Mutating a nanobody against a Paenibacillus ATPase/permease component

The target was an ATPase/permease component from Paenibacillus, or possibly one domain of it.

Target sequence: MNYRKHRRQIEKTYEDKATISRYGKVKKPNGETKNELAPVYVDQSCRISQKALAVNGQREAQNEISYETKLFIAPELVIMQGDTVEVTRGHTKTTYKAGEPFPYPTHQEVILQKKDKA

Starting nanobody: EVQLVESGGGLVQAGGSLRLSCAASGFTVSGKNSYWYRQAPGKEREWVAAIYSNGRISYADSVKGRFTISRDNSKNTVYLQMNSLKPEDTAVYYCNVVELTGGYLLPNYWGQGTQVTVSS

A model of the two together, with the target as the first chain:
């Protein structure tokens, strides 16, 4: 199977940019080490998609509609559950938390949870 | 003991070229992510270019086609070749090296910066 050609076709749909950050230790000039978010991949081409999820069975006490947001991005990036993912679409920036990545030959898929809910 | 030192900055005419160097001592750049950032007076620091541990390279849209990042592991040095310079490229340029391990980052390192000034 020619994954290089298929990958190029998929990547043509990548209209978004993602910056992935991870919480970790940062050494300051004064010798102190502090825990901060630091970028691990900057401004990566990607696509997000969003799909409304149905509410099953018994009525929940909360919102009637949930959303699944999914990130499509290069498979070589080492994304980890819990990473902060800032997605830029046009002039809009939205911040998410990453779920467990699922790899495919041409991309990986990562479920994103919007940071405002966390 | 542990240092990143940028060099190669200076004054250059618009359309000119400069090559920045980021020399590391006390740790290795091999197997780590290396970044160039820049900060103009009164502006927020902005990302410019990255070379990742696996060799993948990426650039900010404002510099694509003009700037080239590279890494020479034998010299423990990261470079930024800047061609077709514009007055808008005037800034202090910073090197940053970050190691990724498991579920959190090990300490990352910043240089002190090197000034690039592009005149019309």
């Amino acid at each position: 199977m020619n994954y290089r050609k298929h990958r190029r076709q998929i990547e043509k749909t990548y209209e978004d940019k993602a910056t992935i950050s991870r919480y970790g230790k940062v050494k300051k000039p004064n010798g102190e080490t502090k825990n901060e978010l630091a970028p691990v991949y900057v401004d990566q081409s990607c696509r997000i998609s969003q799909k409304a999820l149905a509410v099953n069975g018994q009525r929940e006490a909360q919102n009637e509609i949930s959303y699944e947001t999914k990130l499509f991005i290069a498979p070589e990036l080492v994304i980890m559950q819990g990473d902060t993912v800032e997605v830029t679409r046009g002039h809009t920036k939205t911040t998410y938390k990453a779920g467990e990545p699922f790899p495919y030959p041409t991309h990986q898929e990562v479920i994103l949870q919007k940071k405002d809910k966390a | 003991e542990v240092q990143l030192v940028e060099s190669g900055g200076g004054l250059v005419q618009a359309g000119g070229s400069l090559r920045l160097s980021c020399a590391a001592s006390g740790f290795t750049v091999s197997g780590k992510n290396s970044y160039w950032y820049r900060q103009a007076p009164g502006k927020e620091r902005e990302w410019v270019a990255a070379i990742y541990s696996n060799g993948r390279i990426s650039y900010a849209d404002s510099v694509k086609g003009r700037f080239t990042i590279s890494r020479d592991n034998s010299k423990n040095t990261v470079y930024l070749q800047m061609n077709s310079l514009k007055p808008e490229d005037t800034a202090v340029y910073y090197c940053n090296v970050v190691e990724l391990t498991g579920g959190y980052l090990l300490p990352n390192y910043w240089g002190q910066g090197t000034q690039v000034t592009v005149s019309s």

The site lay mainly on two stretches of target strand, Arg22 to Lys28 and Glu36 to Tyr41, together with Lys17, Val42 to Gln44, and loop residues around Glu76. Numbering runs sequentially along each chain and follows no antibody scheme. Every structure and outcome here was predicted by computation, and none was measured in an assay. Each trial mutated the current lead, the best design up to that point, beginning with the starting nanobody.

Trial 1 was Y52V+G102N. Binder Tyr52, in CDR2, rested against target Tyr41 and hydrogen bonded to Gln44 and the Val42 backbone, while Gly102 in CDR3 had no lasting contact. Predicted affinity fell sharply, and the variant could not be placed reliably on the target. Valine lacks tyrosine's reach and hydroxyl, a plausible cause, although the glycine replacement may have contributed.

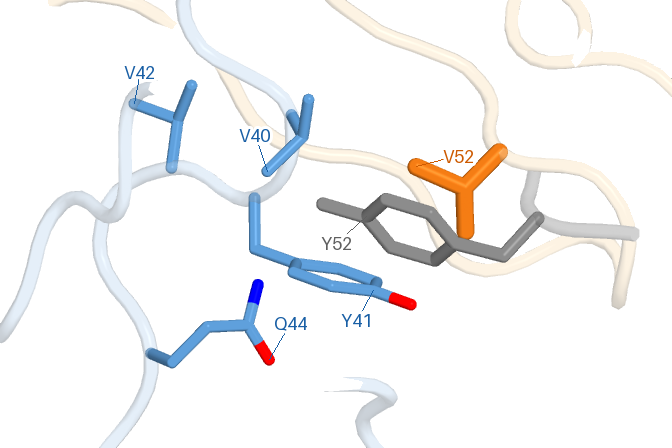
Y52V beside target Val40, Tyr41, Val42 and Gln44, with the old side chain gray, the new one orange and the target's residues blue. Throughout, dashed lines are the polar contacts of just the one model drawn; only those that persist from model to model count as bonds in the text.

Trial 2 made N108D in CDR3, where the asparagine grazed target Lys25, Val26 and Lys27. The mutation was computed to be unfavorable and left the binding geometry uncertain. An acid near two lysines looks attractive, so these contacts did not explain the loss.

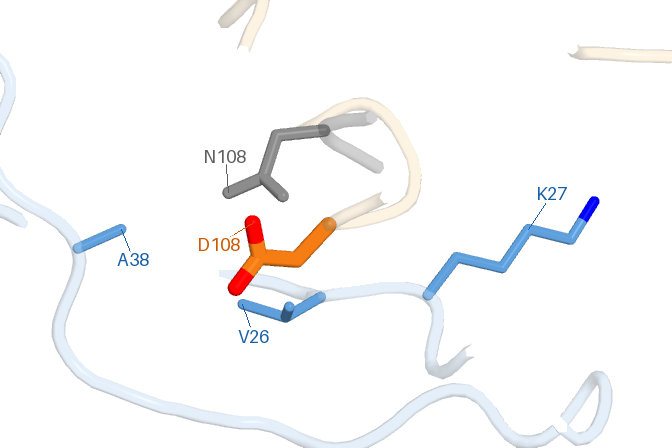
N108D overlaid on the earlier design's pose, near target Val26, Lys27 and Ala38.

Trial 3 introduced N33Y in CDR1, replacing an asparagine that hydrogen bonded to the backbone of target Val40. The variant scored far below the current lead, with no dependable model of the complex. In these surroundings, the larger ring may have given up the hydrogen bond without finding a compensating fit.

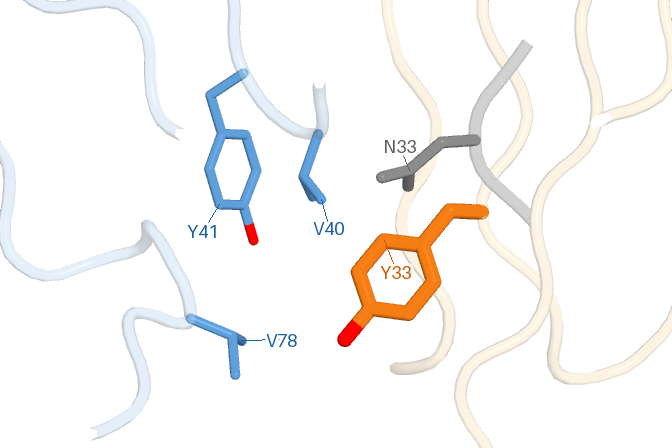
N33Y with target Val40, Tyr41 and Val78.

Trial 4 combined N54G+R56S+L100F. In CDR2, Asn54 brushed target Glu76, and Arg56 hydrogen bonded to target Gln44, lay against Leu77 and sat near the like charge of Arg7. In CDR3, Leu100 contacted target Val40. The combination was predicted to diminish binding, and its contacts were unresolved. Losing the arginine's interactions may have outweighed any relief from repulsion, but the three effects could not be separated.

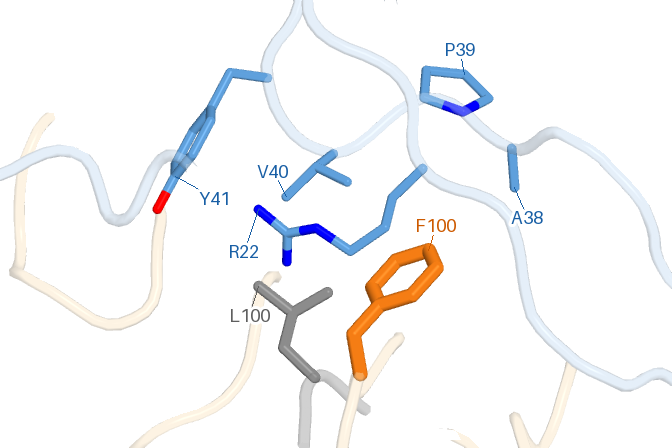
L100F with target Arg22 and Ala38 through Tyr41.

Trial 5 was R56S+L105I. It removed the same arginine and altered CDR3 Leu105, which lay on target Gly24 and Ala38 and made a backbone hydrogen bond with Lys25. Predicted affinity fell, and no trustworthy pose emerged. Serine may have been too short to replace arginine, or isoleucine, which branches beside the backbone, may have fitted the strand less well.

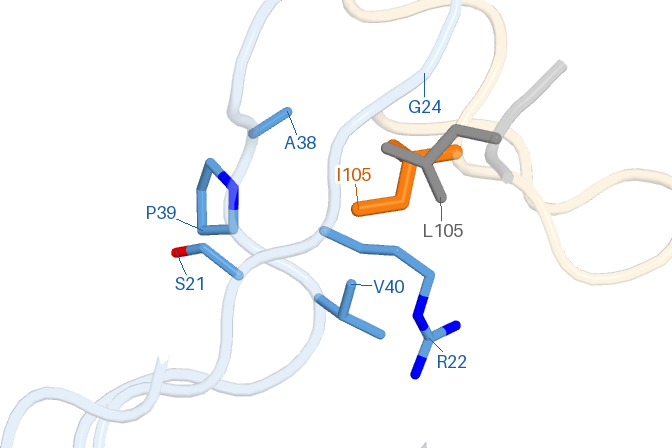
L105I with target Arg22, Gly24, Ala38 and Val40.

Trial 6, N33L+R56I, put hydrocarbon side chains in place of the binder's hydrogen bond partners for target Val40 and Gln44. The pair was computed to be strongly unfavorable, with no clear placement on the target. Neither new side chain can hydrogen bond, which offered a likely reason.

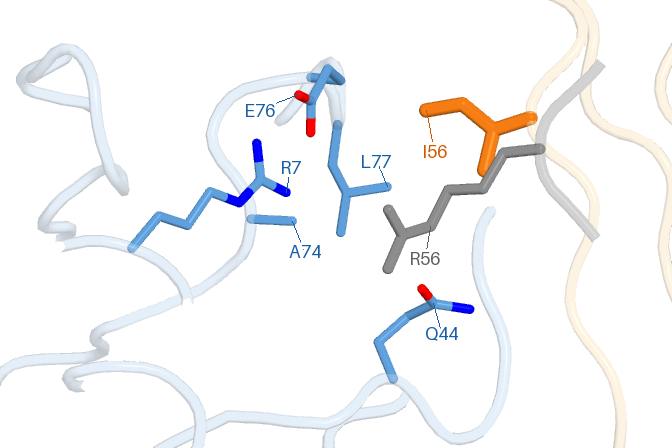
R56I with target Arg7, Gln44, Glu76 and Leu77.

Trial 7 changed all three CDRs through N33G+Y52H+L105M. The old residues had engaged the target at Val40, around Tyr41, and around Gly24 and Ala38, respectively. This variant scored below the current lead, and its orientation was uncertain. Glycine removed a side chain, histidine shortened a ring's reach and methionine added flexibility, any of which might have loosened the fit.

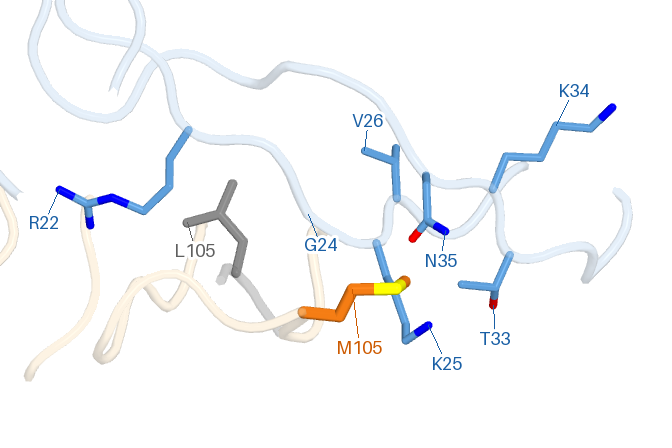
L105M overlaid on the earlier design's pose, near target Arg22, Gly24, Lys25 and Val26.

Trial 8 was Y52F+N54Y, affecting the binder tyrosine that hydrogen bonded to target Val42 and Gln44 and the asparagine at the edge of target Glu76. Predicted affinity fell steeply, leaving no reliable contacts to inspect. Phenylalanine keeps the ring but lacks the hydroxyl, so lost hydrogen bonds were one candidate cause. Added bulk at position 54 was another.

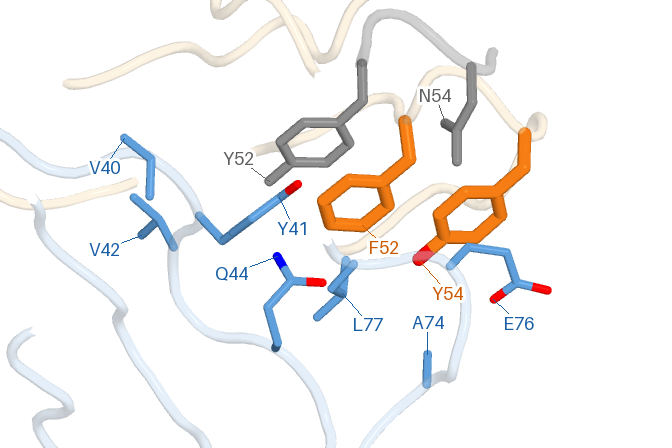
Y52F+N54Y with target Tyr41, Val42, Gln44 and Glu76.

Trial 9 made V98L+L100F in CDR3. Binder Val98 had no steady contact, and Leu100 lay against target Val40. The pair was predicted to boost binding and became the current lead. Leu98 now just reached target Ala38 and Pro39, while Phe100 spread across Arg22, Gly24, Ala38 and Val40. Small residues such as glycine and alanine leave room on a strand's face, and the larger hydrophobic side chains probably filled it. L100F had also appeared in the unfavorable trial 4, so the credit belonged to the pair.

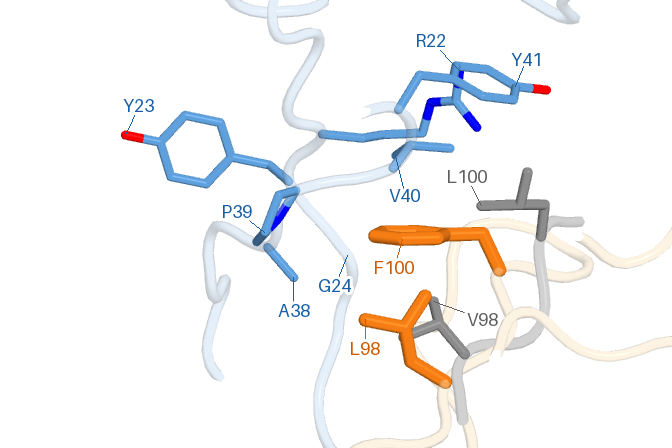
V98L+L100F with target Arg22, Gly24, Ala38, Pro39 and Val40.

Trial 10 applied Y52L to this new lead, in which binder Tyr52 still met target Tyr41, Val42 and Gln44. The mutation was predicted to diminish binding greatly, and the complex became poorly defined. Because it stood alone, it indicated that a hydrophobic side chain was not enough here. The ring, the hydroxyl or both apparently mattered.

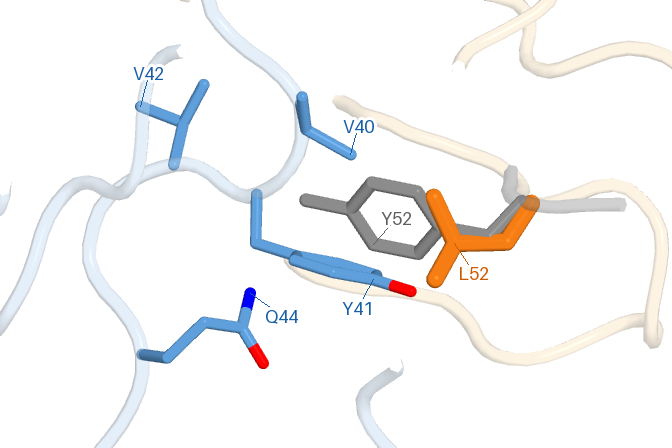
Y52L overlaid on the earlier design's pose, with target Val40, Tyr41, Val42 and Gln44.

Trial 11 was N33D+Y35V in CDR1. Binder Asn33 by now only skimmed target Val40, whereas Tyr35 hydrogen bonded to the backbone of target Pro39 and Val40. The variant scored far below the current lead and had no convincing pose. Valine could not supply those bonds, and a charged aspartate may have been costly to bury near Val40.

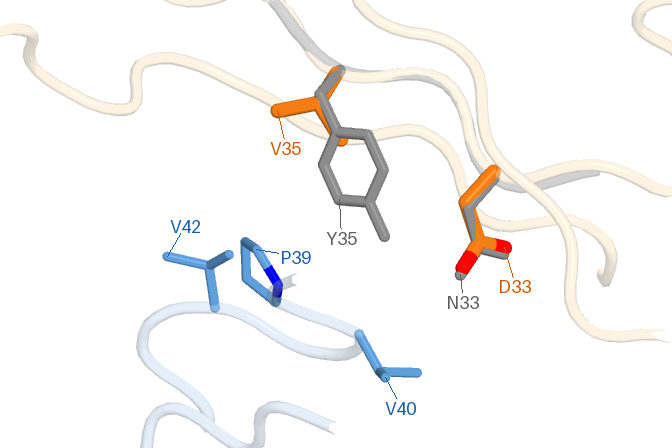
N33D+Y35V overlaid on the earlier design's pose, with target Pro39, Val40 and Val42.

Trial 12, L106V, shortened a CDR3 residue that had no persistent contact with the target. Predicted affinity rose, and the mutation was carried forward. Val106 made only glancing contact with target Lys25, too little to explain the gain. Valine's preference for extended backbone shapes may have helped the loop lie along the target strand.

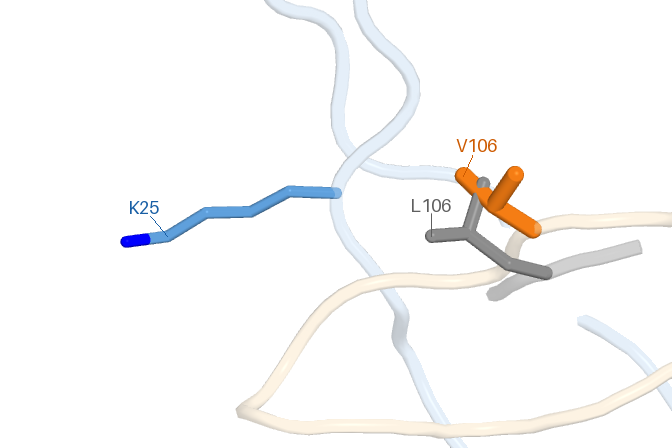
L106V beside target Lys25.

Trial 13 was G103N+L105T. Both binder residues made backbone hydrogen bonds with target Lys25, and Leu105 also lay against Gly24, Val26 and Ala38. The mutations were computed to be highly unfavorable, and no binding arrangement could be assigned with confidence. Polar threonine may have suited this largely nonpolar patch poorly, or asparagine may have disturbed the loop's pairing with the strand.

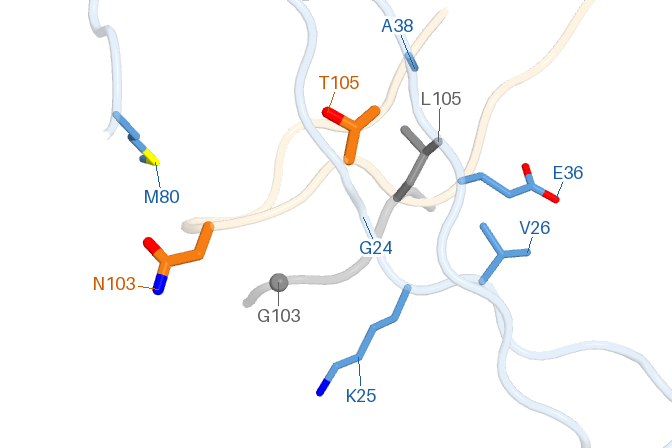
G103N+L105T overlaid on the earlier design's pose, with target Gly24, Lys25, Val26 and Ala38.

Trial 14 combined N33Y+T101E+P107G. Binder Asn33 lightly touched target Val40, while Thr101 and Pro107 in CDR3 had no stable contacts. Predicted affinity rose sharply, and all three mutations entered the current lead. Tyr33 settled against target Val40 and Tyr41, Gly107 grazed Val26, and Glu101 found no steady partner. Elsewhere in the binder, Tyr35, Leu98 and Leu105 gained packing against target Val40, Ala38 and Glu36, respectively. Tyr35 lost its bond to target Pro39, and Phe100 left Gly24 and Ala38.

N33Y alone had been strongly unfavorable in trial 3, so its value seemed to depend on context. Exchanging rigid proline for glycine may have let the interface adjust around the ring, though Glu101 or the previously retained mutations could also have been responsible.

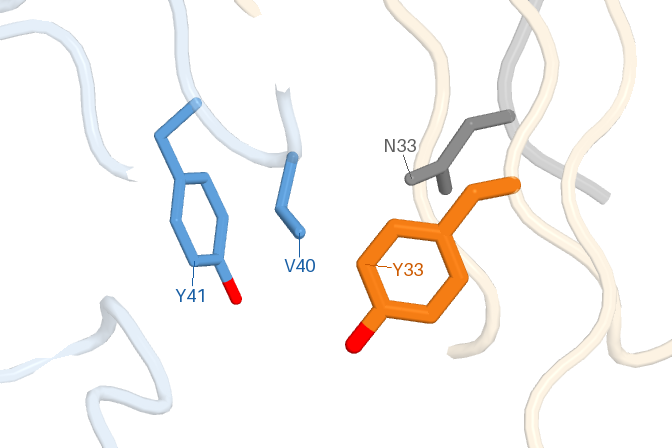
N33Y with target Val40 and Tyr41.

Trial 15 made L98I+Y104Q in CDR3, where Leu98 rested on target Ala38 and Tyr104 brushed Tyr23. The pair was predicted to diminish binding severely. Ile98 lost the Ala38 packing and only skimmed target Pro39 and Val40, while Gln104 kept a faint contact with Tyr23. The altered branching at position 98 was a plausible cause, although Tyr104 may have supported the loop in ways the target contacts did not reveal.

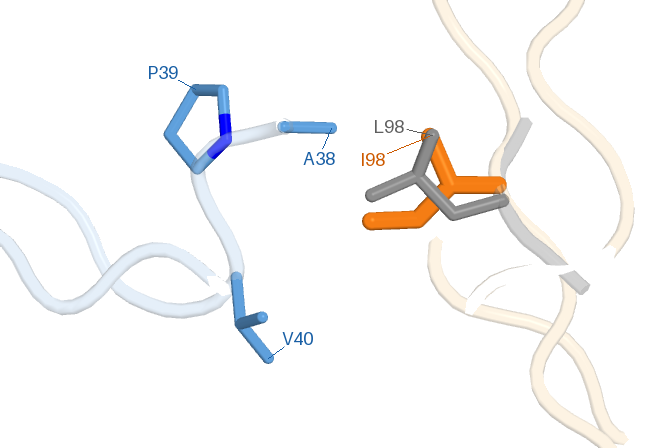
L98I with target Ala38, Pro39 and Val40.

Trial 16 was G103Y+L105P. Binder Gly103 lightly touched target Arg22 and Met80, while Leu105 paired with the backbone of target Tyr23 and Lys25 and lay against Val26 and Glu36. Predicted affinity was essentially unchanged, so the current lead was kept. Tyr103 made a backbone hydrogen bond to target Arg22 and contacted Val78 and Met80. Pro105 kept the Lys25 bond, lost the one to Tyr23, and shifted onto Arg22, Gly24 and Ala38. Binder Tyr104 gained packing with target Arg22 and Met80 as Phe100 left Arg22. The new contacts apparently just offset those surrendered.

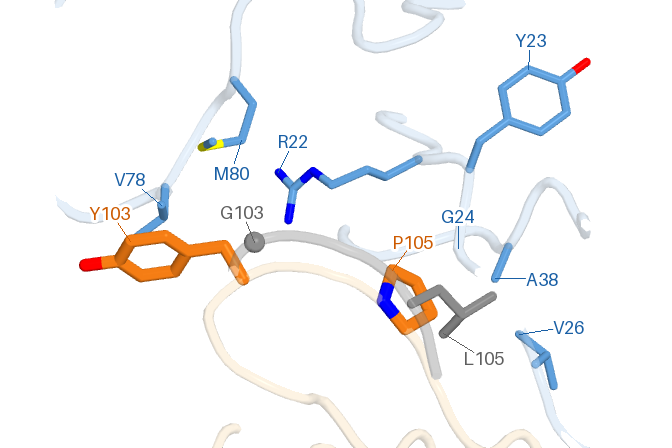
G103Y+L105P with target Arg22, Gly24, Ala38, Val78 and Met80.

The best design overall came from trial 14 and carried N33Y+V98L+L100F+T101E+L106V+P107G. It scored far above the starting nanobody, and its interface was predicted with confidence.

Final sequence: EVQLVESGGGLVQAGGSLRLSCAASGFTVSGKYSYWYRQAPGKEREWVAAIYSNGRISYADSVKGRFTISRDNSKNTVYLQMNSLKPEDTAVYYCNVLEFEGGYLVGNYWGQGTQVTVSS

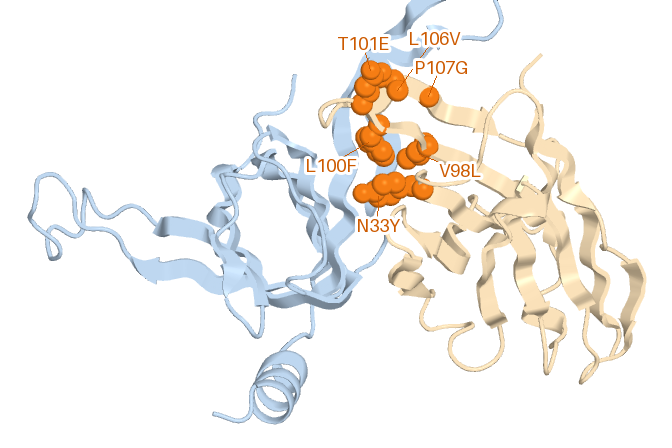
The whole final complex, with the target pale blue, the binder pale orange and the side chains that differ from the start as orange spheres.

Taken together, the predictions favored aromatic side chains along the target stretch from Val40 to Asp43. Binder Tyr33 covered Val40 and Tyr41, Tyr35 contacted Val40 and hydrogen bonded to its backbone, Tyr52 met Tyr41, and framework Trp47 lay against Val42 and Asp43. Large hydrophobic residues extended this patch, with binder Leu98 on target Ala38 and Phe100 on Arg22 and Val40.

They also favored a CDR3 able to pair with the target's backbone, through binder Leu105 at Tyr23 and Lys25 and Val106 at Lys27, with Leu105 also covering Val26 and Glu36. Polar residues completed the interface: binder Asn108 hydrogen bonded to target Glu36, Arg56 lay against Glu76, and Asp61 formed a salt bridge with Lys17. Trp47 and Asp61 were never varied, so their roles rested on the modelled structure alone.

The clearest things to avoid were an aliphatic replacement for Tyr52 and aspartate at position 108. Shortening Tyr35 or Arg56, placing isoleucine at 98 and placing threonine at 105 were also disfavored, although only tested alongside other mutations. Tyrosine at 33 was favored only with the altered CDR3, so the predictions supported keeping those changes together.